# Mutating a minibinder against a Nautilia transporter

The target is a transporter from Nautilia, possibly just one domain of it.

Target sequence: MNKLIGEITDIQSLERLNLIKCKVGSQTVNVLMLEMNIDMKPGKKAELLIKPTAVSISGERCSFENSLRGQISEINKGEILSSITVDVEGFEIECIMLSEYDNFEKNVFVMFKANDVAIGKVFE

Starting binder sequence: SDPLEELQEASRKLIKAFPEAILEAFESVARQYGLDSSQFRRALESGDPILARVAMYESLGGDPGDIPEEVVEALADEFKAVLRRQ

Modelled complex:
Amino acid sequence: MNKLIGEITDIQSLERLNLIKCKVGSQTVNVLMLEMNIDMKPGKKAELLIKPTAVSISGERCSFENSLRGQISEINKGEILSSITVDVEGFEIECIMLSEYDNFEKNVFVMFKANDVAIGKVFE
Amino acid sequence: SDPLEELQEASRKLIKAFPEAILEAFESVARQYGLDSSQFRRALESGDPILARVAMYESLGGDPGDIPEEVVEALADEFKAVLRRQ
Repeated sequence: MNKLIGEITDIQSLERLNLIKCKVGSQTVNVLMLEMNIDMKPGKKAELLIKPTAVSISGERCSFENSLRGQISEINKGEILSSITVDVEGFEIECIMLSEYDNFEKNVFVMFKANDVAIGKVFE
Repeated sequence: SDPLEELQEASRKLIKAFPEAILEAFESVARQYGLDSSQFRRALESGDPILARVAMYESLGGDPGDIPEEVVEALADEFKAVLRRQ
């Protein structure tokens, strides 16, 4: 399980749908969730949780909901699955993918959907 | 002391070094909380430590927001107990 620490900078709500923007270093993470059951507001820090299997890597920037610039720091190749670790703003993000997709340059974009991010603890 | 971080650190060590012991510990907690341990057992038997970590987290509910803190704490405690016995 990947964990980032970000500062909540904006919350946009429409009925039960919430778009939460968090600053992680110099980059922004978007979180899309139904119903907020945590007392969130701009200025608070939050844990951002993403499954390693929900993370993709690209050499090119795309119009994904989340696209974070980082550098590959480790590759562990398995028979079927490979684990790729990317340094993003001082956080290590693990990306798990099929071993056939392991030819990347060092500088990459880590990509994931806004609804694949969960908010864990929120801090004062 | 983050139970999720403790669980992850212990599982990486135990999956490689003591796969039979971690399976027994996981099955004990899975029985207590009504989890399915069959995917984790199969992944460990394959000898692929990456697949074993994936199977472990999928057994905990799949989605990051759905992982019960109580189960994570129980697993972390059991895995640390296995490490102490080695």

All structures and binding effects here are model predictions, and none is an experimental finding.

## Y57W and G62P

In the binder, Y57 of helix 4 grazes target M1, and the backbone of loop residue G62 hydrogen-bonds to target K51. How do Y57W and G62P affect the predicted favourability of binding?

It goes up. W57 packs against target M1, P62 keeps the hydrogen bond, and binder E69 gains a salt bridge to target K121, though binder Q8 stops packing on M1. The larger ring may cover the methionine better, and proline may stiffen the loop, but their contributions cannot be separated. Both mutations enter the running best.

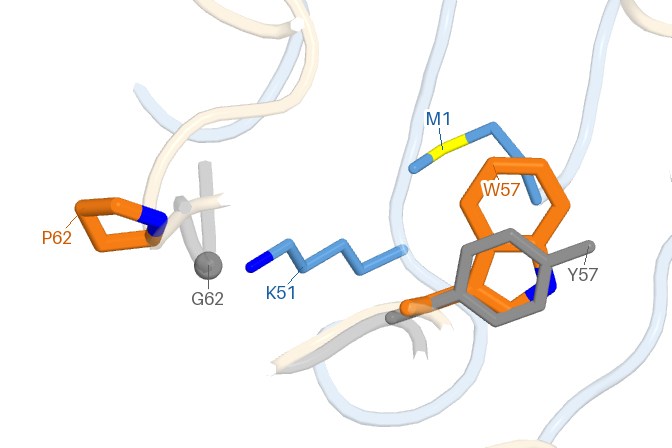
Y57W and G62P beside target M1 and K51, with old side chains gray, new ones orange and target residues blue. The close-ups each come from a single predicted structure, whose polar contacts are dashed; the text follows the consensus of the predictions, so the two can differ.

## Y33F and W57R

Binder Y33, in helix 2, has no lasting target contact, while W57 rests on target M1. Is predicted binding enhanced by Y33F with W57R?

No, it is diminished, and the running best stands. F33 makes no steady contact either. R57 still packs on M1 but brings a positive charge near target K51, and repulsion is a plausible cost. Binder E5 also loses its packing on target K3, and binder E69 its bridge to target K121.

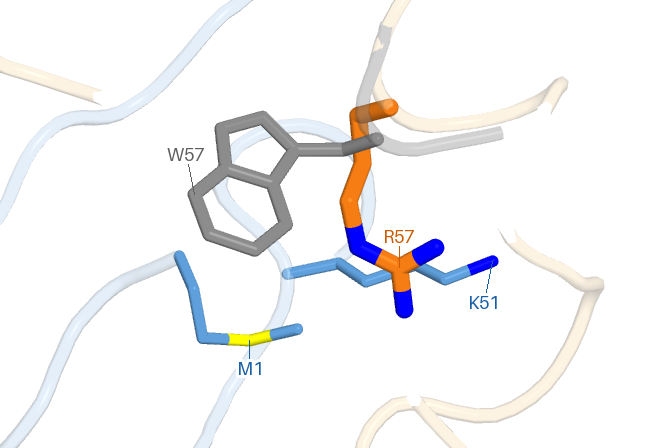
W57R with target M1 and K51.

## I50Q and P64Q

Binder I50, in helix 4, packs against target L81, S82, S83 and I96. Binder P64, in a loop, lies against target M1, L49, K51 and A118. What consequence do I50Q and P64Q have for binding?

Predicted binding becomes much weaker, with no reliable placement of the binder. Both mutations put a polar amide where a nonpolar side chain was packed, so either could be responsible. Neither is kept.

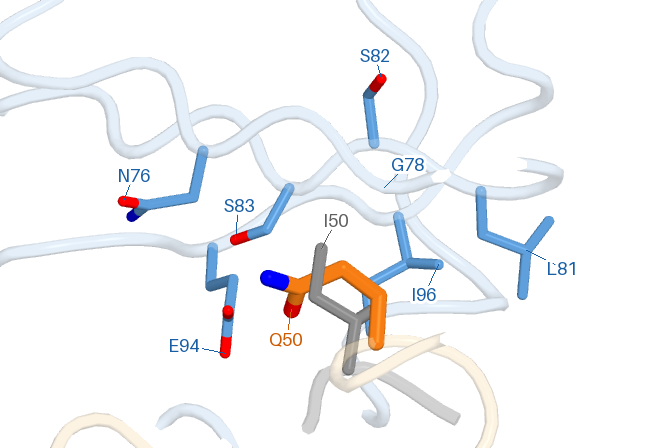
I50Q with target N76, G78, L81, S82, S83, E94 and I96.

## P3G and Q8F

In binder helix 1, P3 makes no steady contact and Q8 hydrogen-bonds to the backbone of target M1. Would the P3G, Q8F variant bind better or worse than the running best?

Far worse, the model predicts, and the pair is dropped. The binding arrangement is uncertain, but a phenylalanine side chain cannot supply that hydrogen bond, and glycine may loosen the start of the helix.

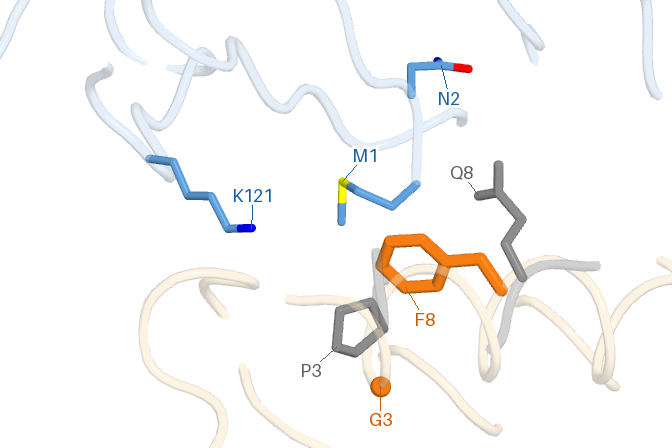
Q8F and P3G with target M1, N2 and K121.

## E5L and E58R

Binder E5, in helix 1, packs on target K3 and forms a salt bridge with it. Binder E58, in helix 4, pairs with target K51. What happens to the computed favourability of binding with E5L and E58R?

It falls steeply, so both are discarded. L5 retains the packing without the charge, and R58 has no stable partner. Swapping an acid for a base beside K51 is a likely cost, although the bridge to K3 disappears at the same time.

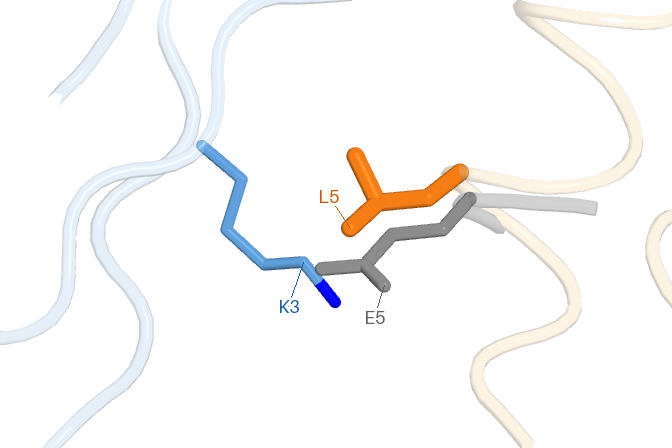
E5L with target K3.

## D2E and E58L

Binder D2, in the opening loop, bridges to target K3 while sitting near the like-charged target E47. Binder E58 pairs with target K51. Do D2E and E58L enhance predicted binding?

No, they greatly diminish it, leaving no trustworthy model of the complex. D2E preserves its charge whereas E58L removes one, so suspicion falls on losing the partner for K51. The running best is unchanged.

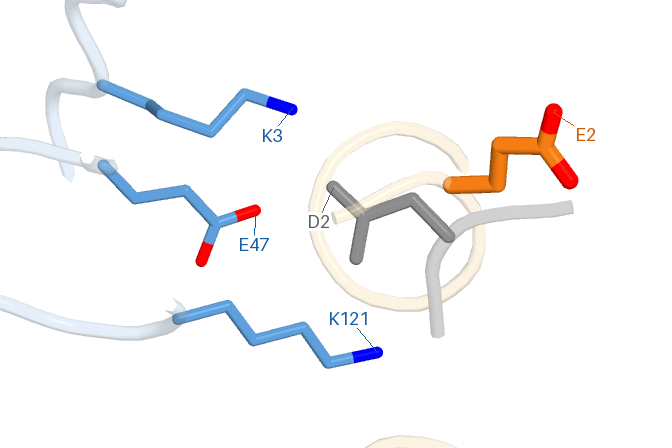
D2E with target K3, E47 and K121.

## D2P and E5K

Binder D2 and E5 both form salt bridges with target K3. What follows for binding from D2P together with E5K?

It is predicted to become much weaker, and the binder cannot be positioned with confidence. Removing both acids leaves K3 without either partner and puts a positive charge nearby, which may explain the loss. Neither mutation is carried forward.

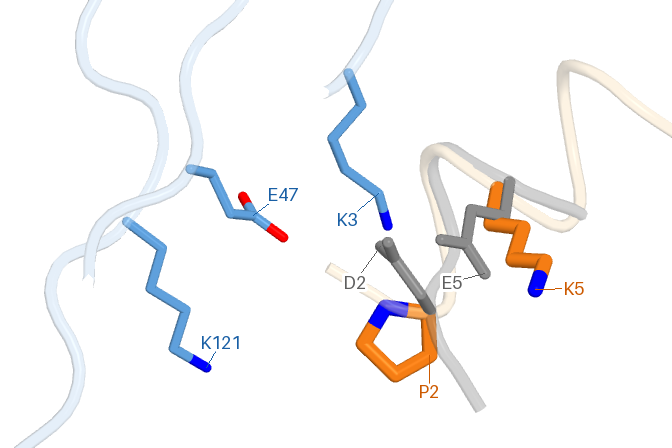
D2P and E5K with target K3, E47 and K121.

## D2I and R53E

Binder D2 pairs with target K3, and binder R53, in helix 4, with target E94. Would D2I with R53E bind better or worse than the running best?

Much worse in the prediction, which settles on no dependable arrangement. R53E would set acid against acid at E94, while D2I gives up a salt bridge. Either could matter, and both are set aside.

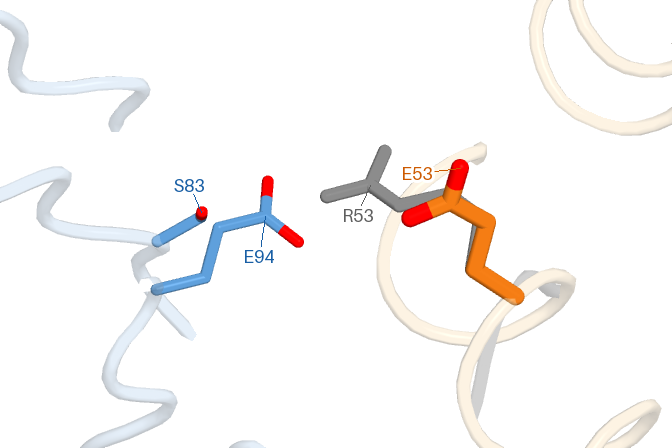
R53E with target S83 and E94.

## L4I and L51F

In the running best, binder L4 of helix 1 packs on target K3, and binder L51 of helix 4 brushes target L81. How do L4I and L51F affect the modelled favourability of binding?

It is essentially unaffected, so neither is adopted. I4 packs against target M1 and L49, while F51 still only skims L81. Binder D2 and E69 add packing on target K3 and K121, respectively. These new contacts do not explain the lack of improvement.

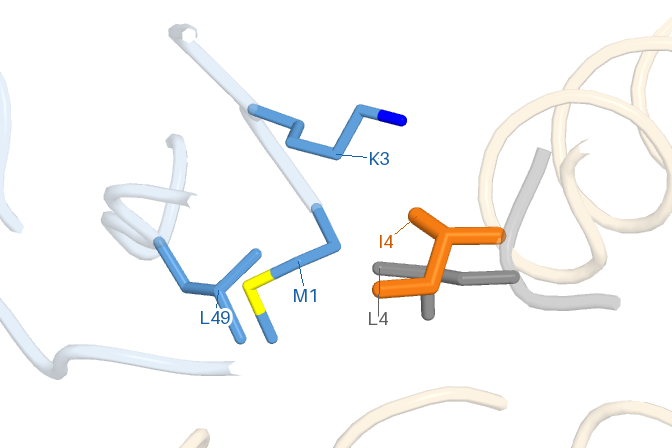
L4I with target M1, K3 and L49.

## R12K and S28R

Binder R12, in helix 1, forms a salt bridge with target E94, and binder S28, in helix 2, has no regular contact. Is predicted binding enhanced by R12K and S28R?

No, it is essentially unaltered, and the running best stays. Neither new side chain holds a steady contact. The bridge from position 12 thus seems dispensable here, perhaps because binder R53 also pairs with E94.

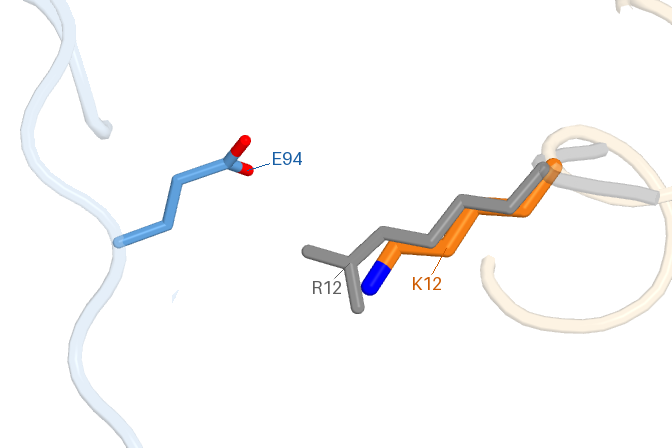
R12K with target E94.

## Q8N and K13E

Binder Q8 hydrogen-bonds to the backbone of target M1, while K13, further along helix 1, has no steady contact. What consequence do Q8N and K13E have?

Predicted binding becomes stronger, and both join the running best. N8 keeps the hydrogen bond, E13 finds no lasting partner, and binder L51 now packs on target L81. The shorter amide may let the binder sit more snugly, or the added negative charge may suit the target's lysines, but the trial isolates neither.

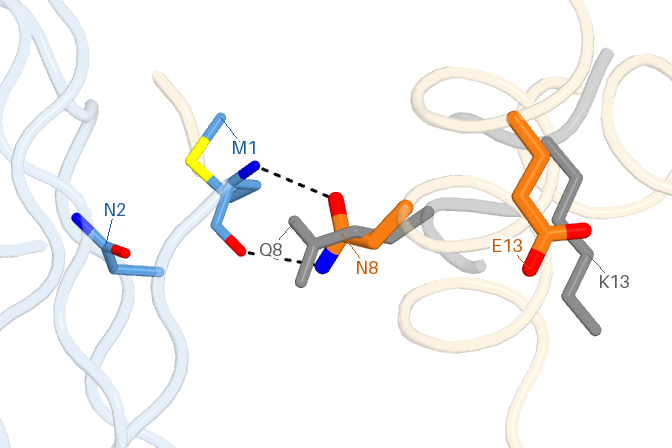
Q8N and K13E with target M1 and N2.

## R12Y and D48F

Binder R12 bridges to target E94, and binder D48, in a loop, lightly touches target I80 and L81. Would the R12Y, D48F variant bind better or worse than the running best?

It is predicted to bind far worse, with no credible docking, and is dropped. Since R12K lost the bridge without evident cost, that loss alone is an unconvincing explanation. The aromatic rings may crowd the interface, or D48 may help shape its loop.

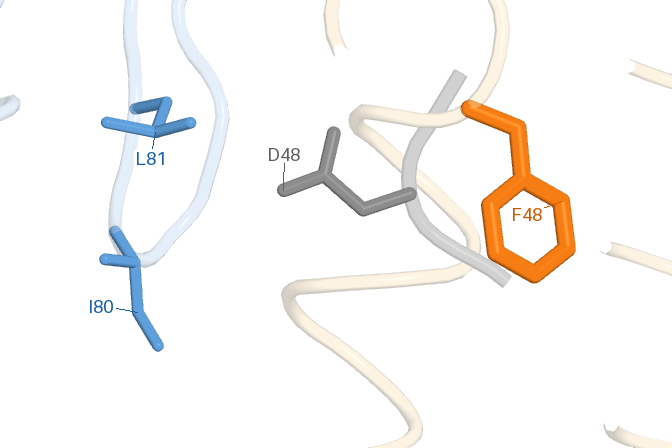
D48F with target I80 and L81.

## D48V and E69M

Binder D48 grazes target I80 and L81, and binder E69, in helix 5, pairs with target K121. How does the predicted favourability of binding respond to D48V and E69M?

It drops sharply, and the binder's position becomes uncertain. Methionine cannot replace the salt bridge. This is also another setback involving D48, hinting that its role is structural, since aspartate often stabilizes the start of a helix. Neither mutation is kept.

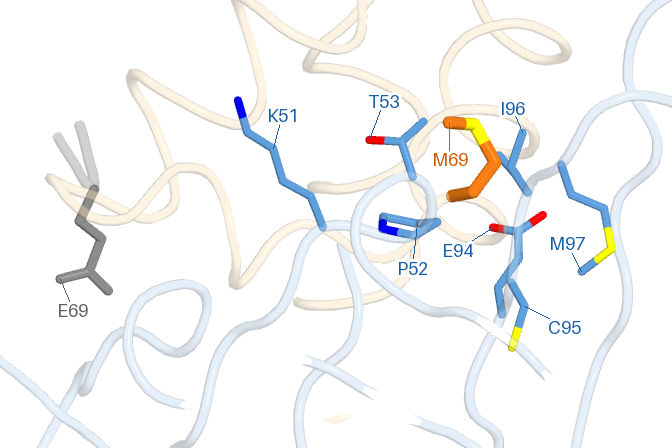
E69M, with the variant laid onto the earlier design's pose, shown with target K51, P52, T53, E94, C95, I96 and M97.

## L4I and I22A

Binder L4 now packs on target M1 and K3, and binder I22, in helix 2, makes no steady target contact. Do L4I and I22A enhance predicted binding?

Yes, and both enter the running best. I4 keeps those contacts and also reaches target L49, while A22 has no lasting contact and binder G61 loses a backbone hydrogen bond to target K51. Isoleucine's branching may suit this nonpolar patch. However, L4I brought no gain alongside L51F, so I22A or the other accumulated mutations may matter too.

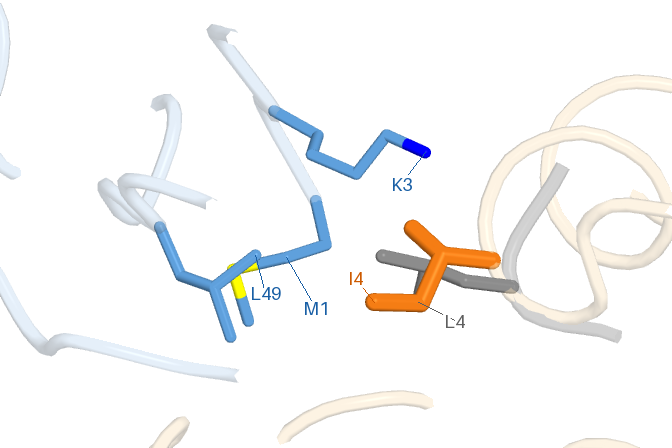
L4I with target M1, K3 and L49.

## D2E and E5R

Binder D2 and E5 both pair with target K3, and D2 lies near target E47. What do D2E and E5R do to binding?

Predicted binding is about unchanged, so the running best stands. E2 keeps the bridge and is no longer close to E47, while R5 has no steady contact. A single acidic partner may be enough for K3. This tolerance also points toward position 58 in the earlier setbacks with E5L and D2E.

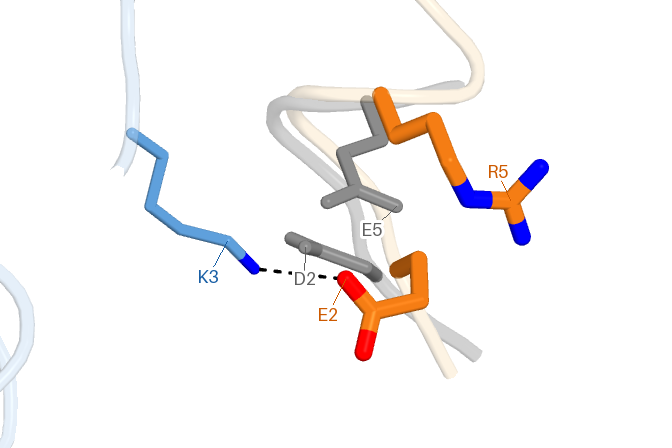
D2E and E5R with target K3.

## E58I and D63L

Binder E58 pairs with target K51, and binder D63, in a loop, just reaches target A118. Would E58I with D63L bind better or worse than the running best?

Far worse, by prediction, and both are discarded. Neither new residue makes a stable contact. Binder P64 gains packing on A118, but binder L51 loses it on target L81. Every replacement of E58 has accompanied a large loss, suggesting that K51 needs its acid, though E58 never changes alone.

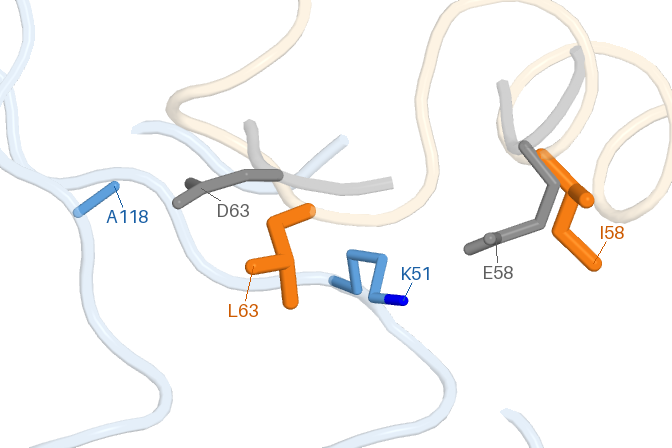
E58I and D63L with target K51 and A118.

## D48M and I50L

Binder D48 skims target I80 and L81, while binder I50 nestles against target L81, S82, S83 and I96. How do D48M and I50L affect the computed favourability of binding?

It goes far down, with no convincing placement, and neither is retained. Leucine preserves the nonpolar character but branches differently, so shape may matter at position 50. Losing D48 could equally be the cause.

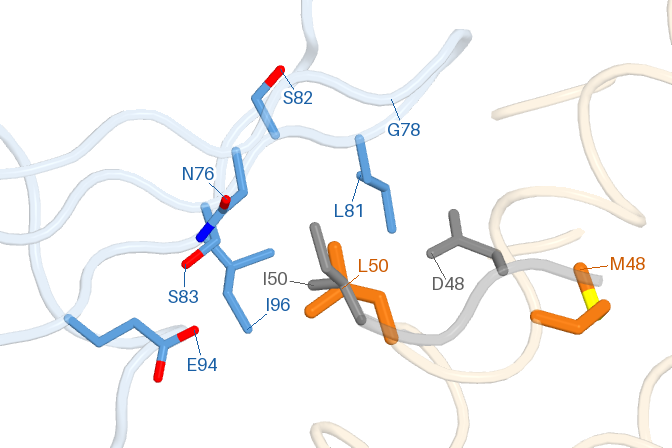
I50L and D48M with target N76, G78, L81, S82, S83, E94 and I96.

## I4R and N8K

Binder I4 packs on target M1, K3 and L49, and binder N8 hydrogen-bonds to the backbone of M1. Is predicted binding enhanced by I4R and N8K?

No, it is greatly diminished, and the pair is dropped. R4 keeps only the packing on L49. K8 loses the hydrogen bond and merely brushes target M1, E92 and E94, although binder P64 gains packing on target A118. Long, positive side chains probably fit poorly around M1 and K3.

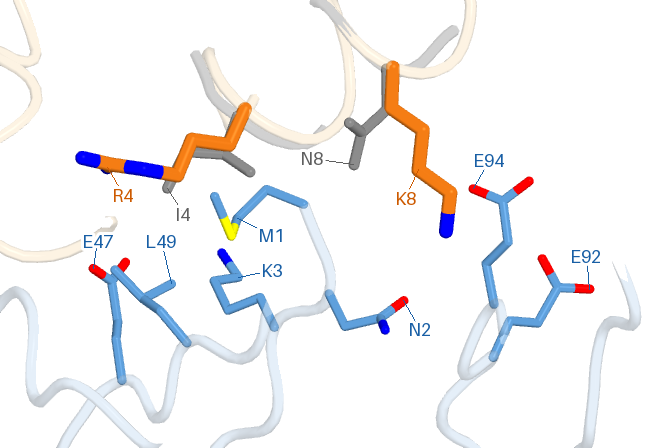
I4R and N8K with target M1, N2, K3, E47, L49, E92 and E94.

## The resulting design

The best design overall carries L4I, Q8N, K13E, I22A, Y57W and G62P. It is predicted to bind far better than the starting binder, with a confidently modelled interface.

Final binder sequence: SDPIEELNEASRELIKAFPEAALEAFESVARQYGLDSSQFRRALESGDPILARVAMWESLGPDPGDIPEEVVEALADEFKAVLRRQ

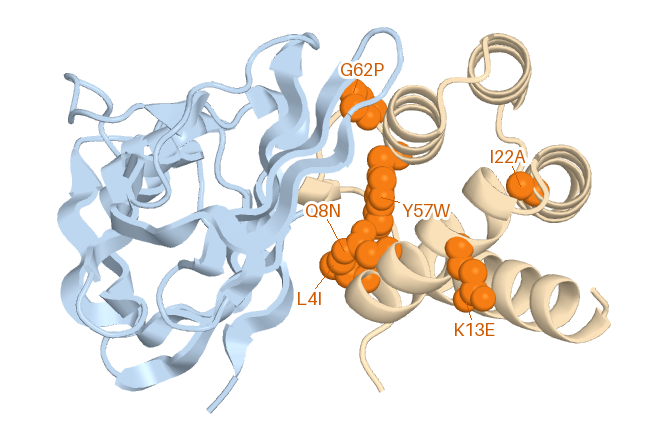
The final complex, with the target pale blue, the binder pale orange and side chains that differ from the start as orange spheres.

## What this target wants from a binder

The predictions favor nonpolar packing on two patches. Binder I4, W57 and P64 cover the region around target M1 and L49, while binder I50, L51 and V54 cover the region spanning target L81 to S83, I96 and T53. A small amide at binder position 8 hydrogen-bonds to the backbone of target M1, and the backbone of binder P62 to target K51.

They also favor complementary charges: binder E58 for target K51, binder E69 for target K121, binder R53 for target E94, and an acid at binder position 2 for target K3. The bridges from binder E5 and R12 appear more negotiable.

The modelled results argue against positive side chains at binder positions 4, 8, 57 and 58, against replacing I50 or P64, and against hydrophobic substitutes for D48 despite its slight contact. Because the mutations all come in pairs, these preferences for individual positions remain inferences.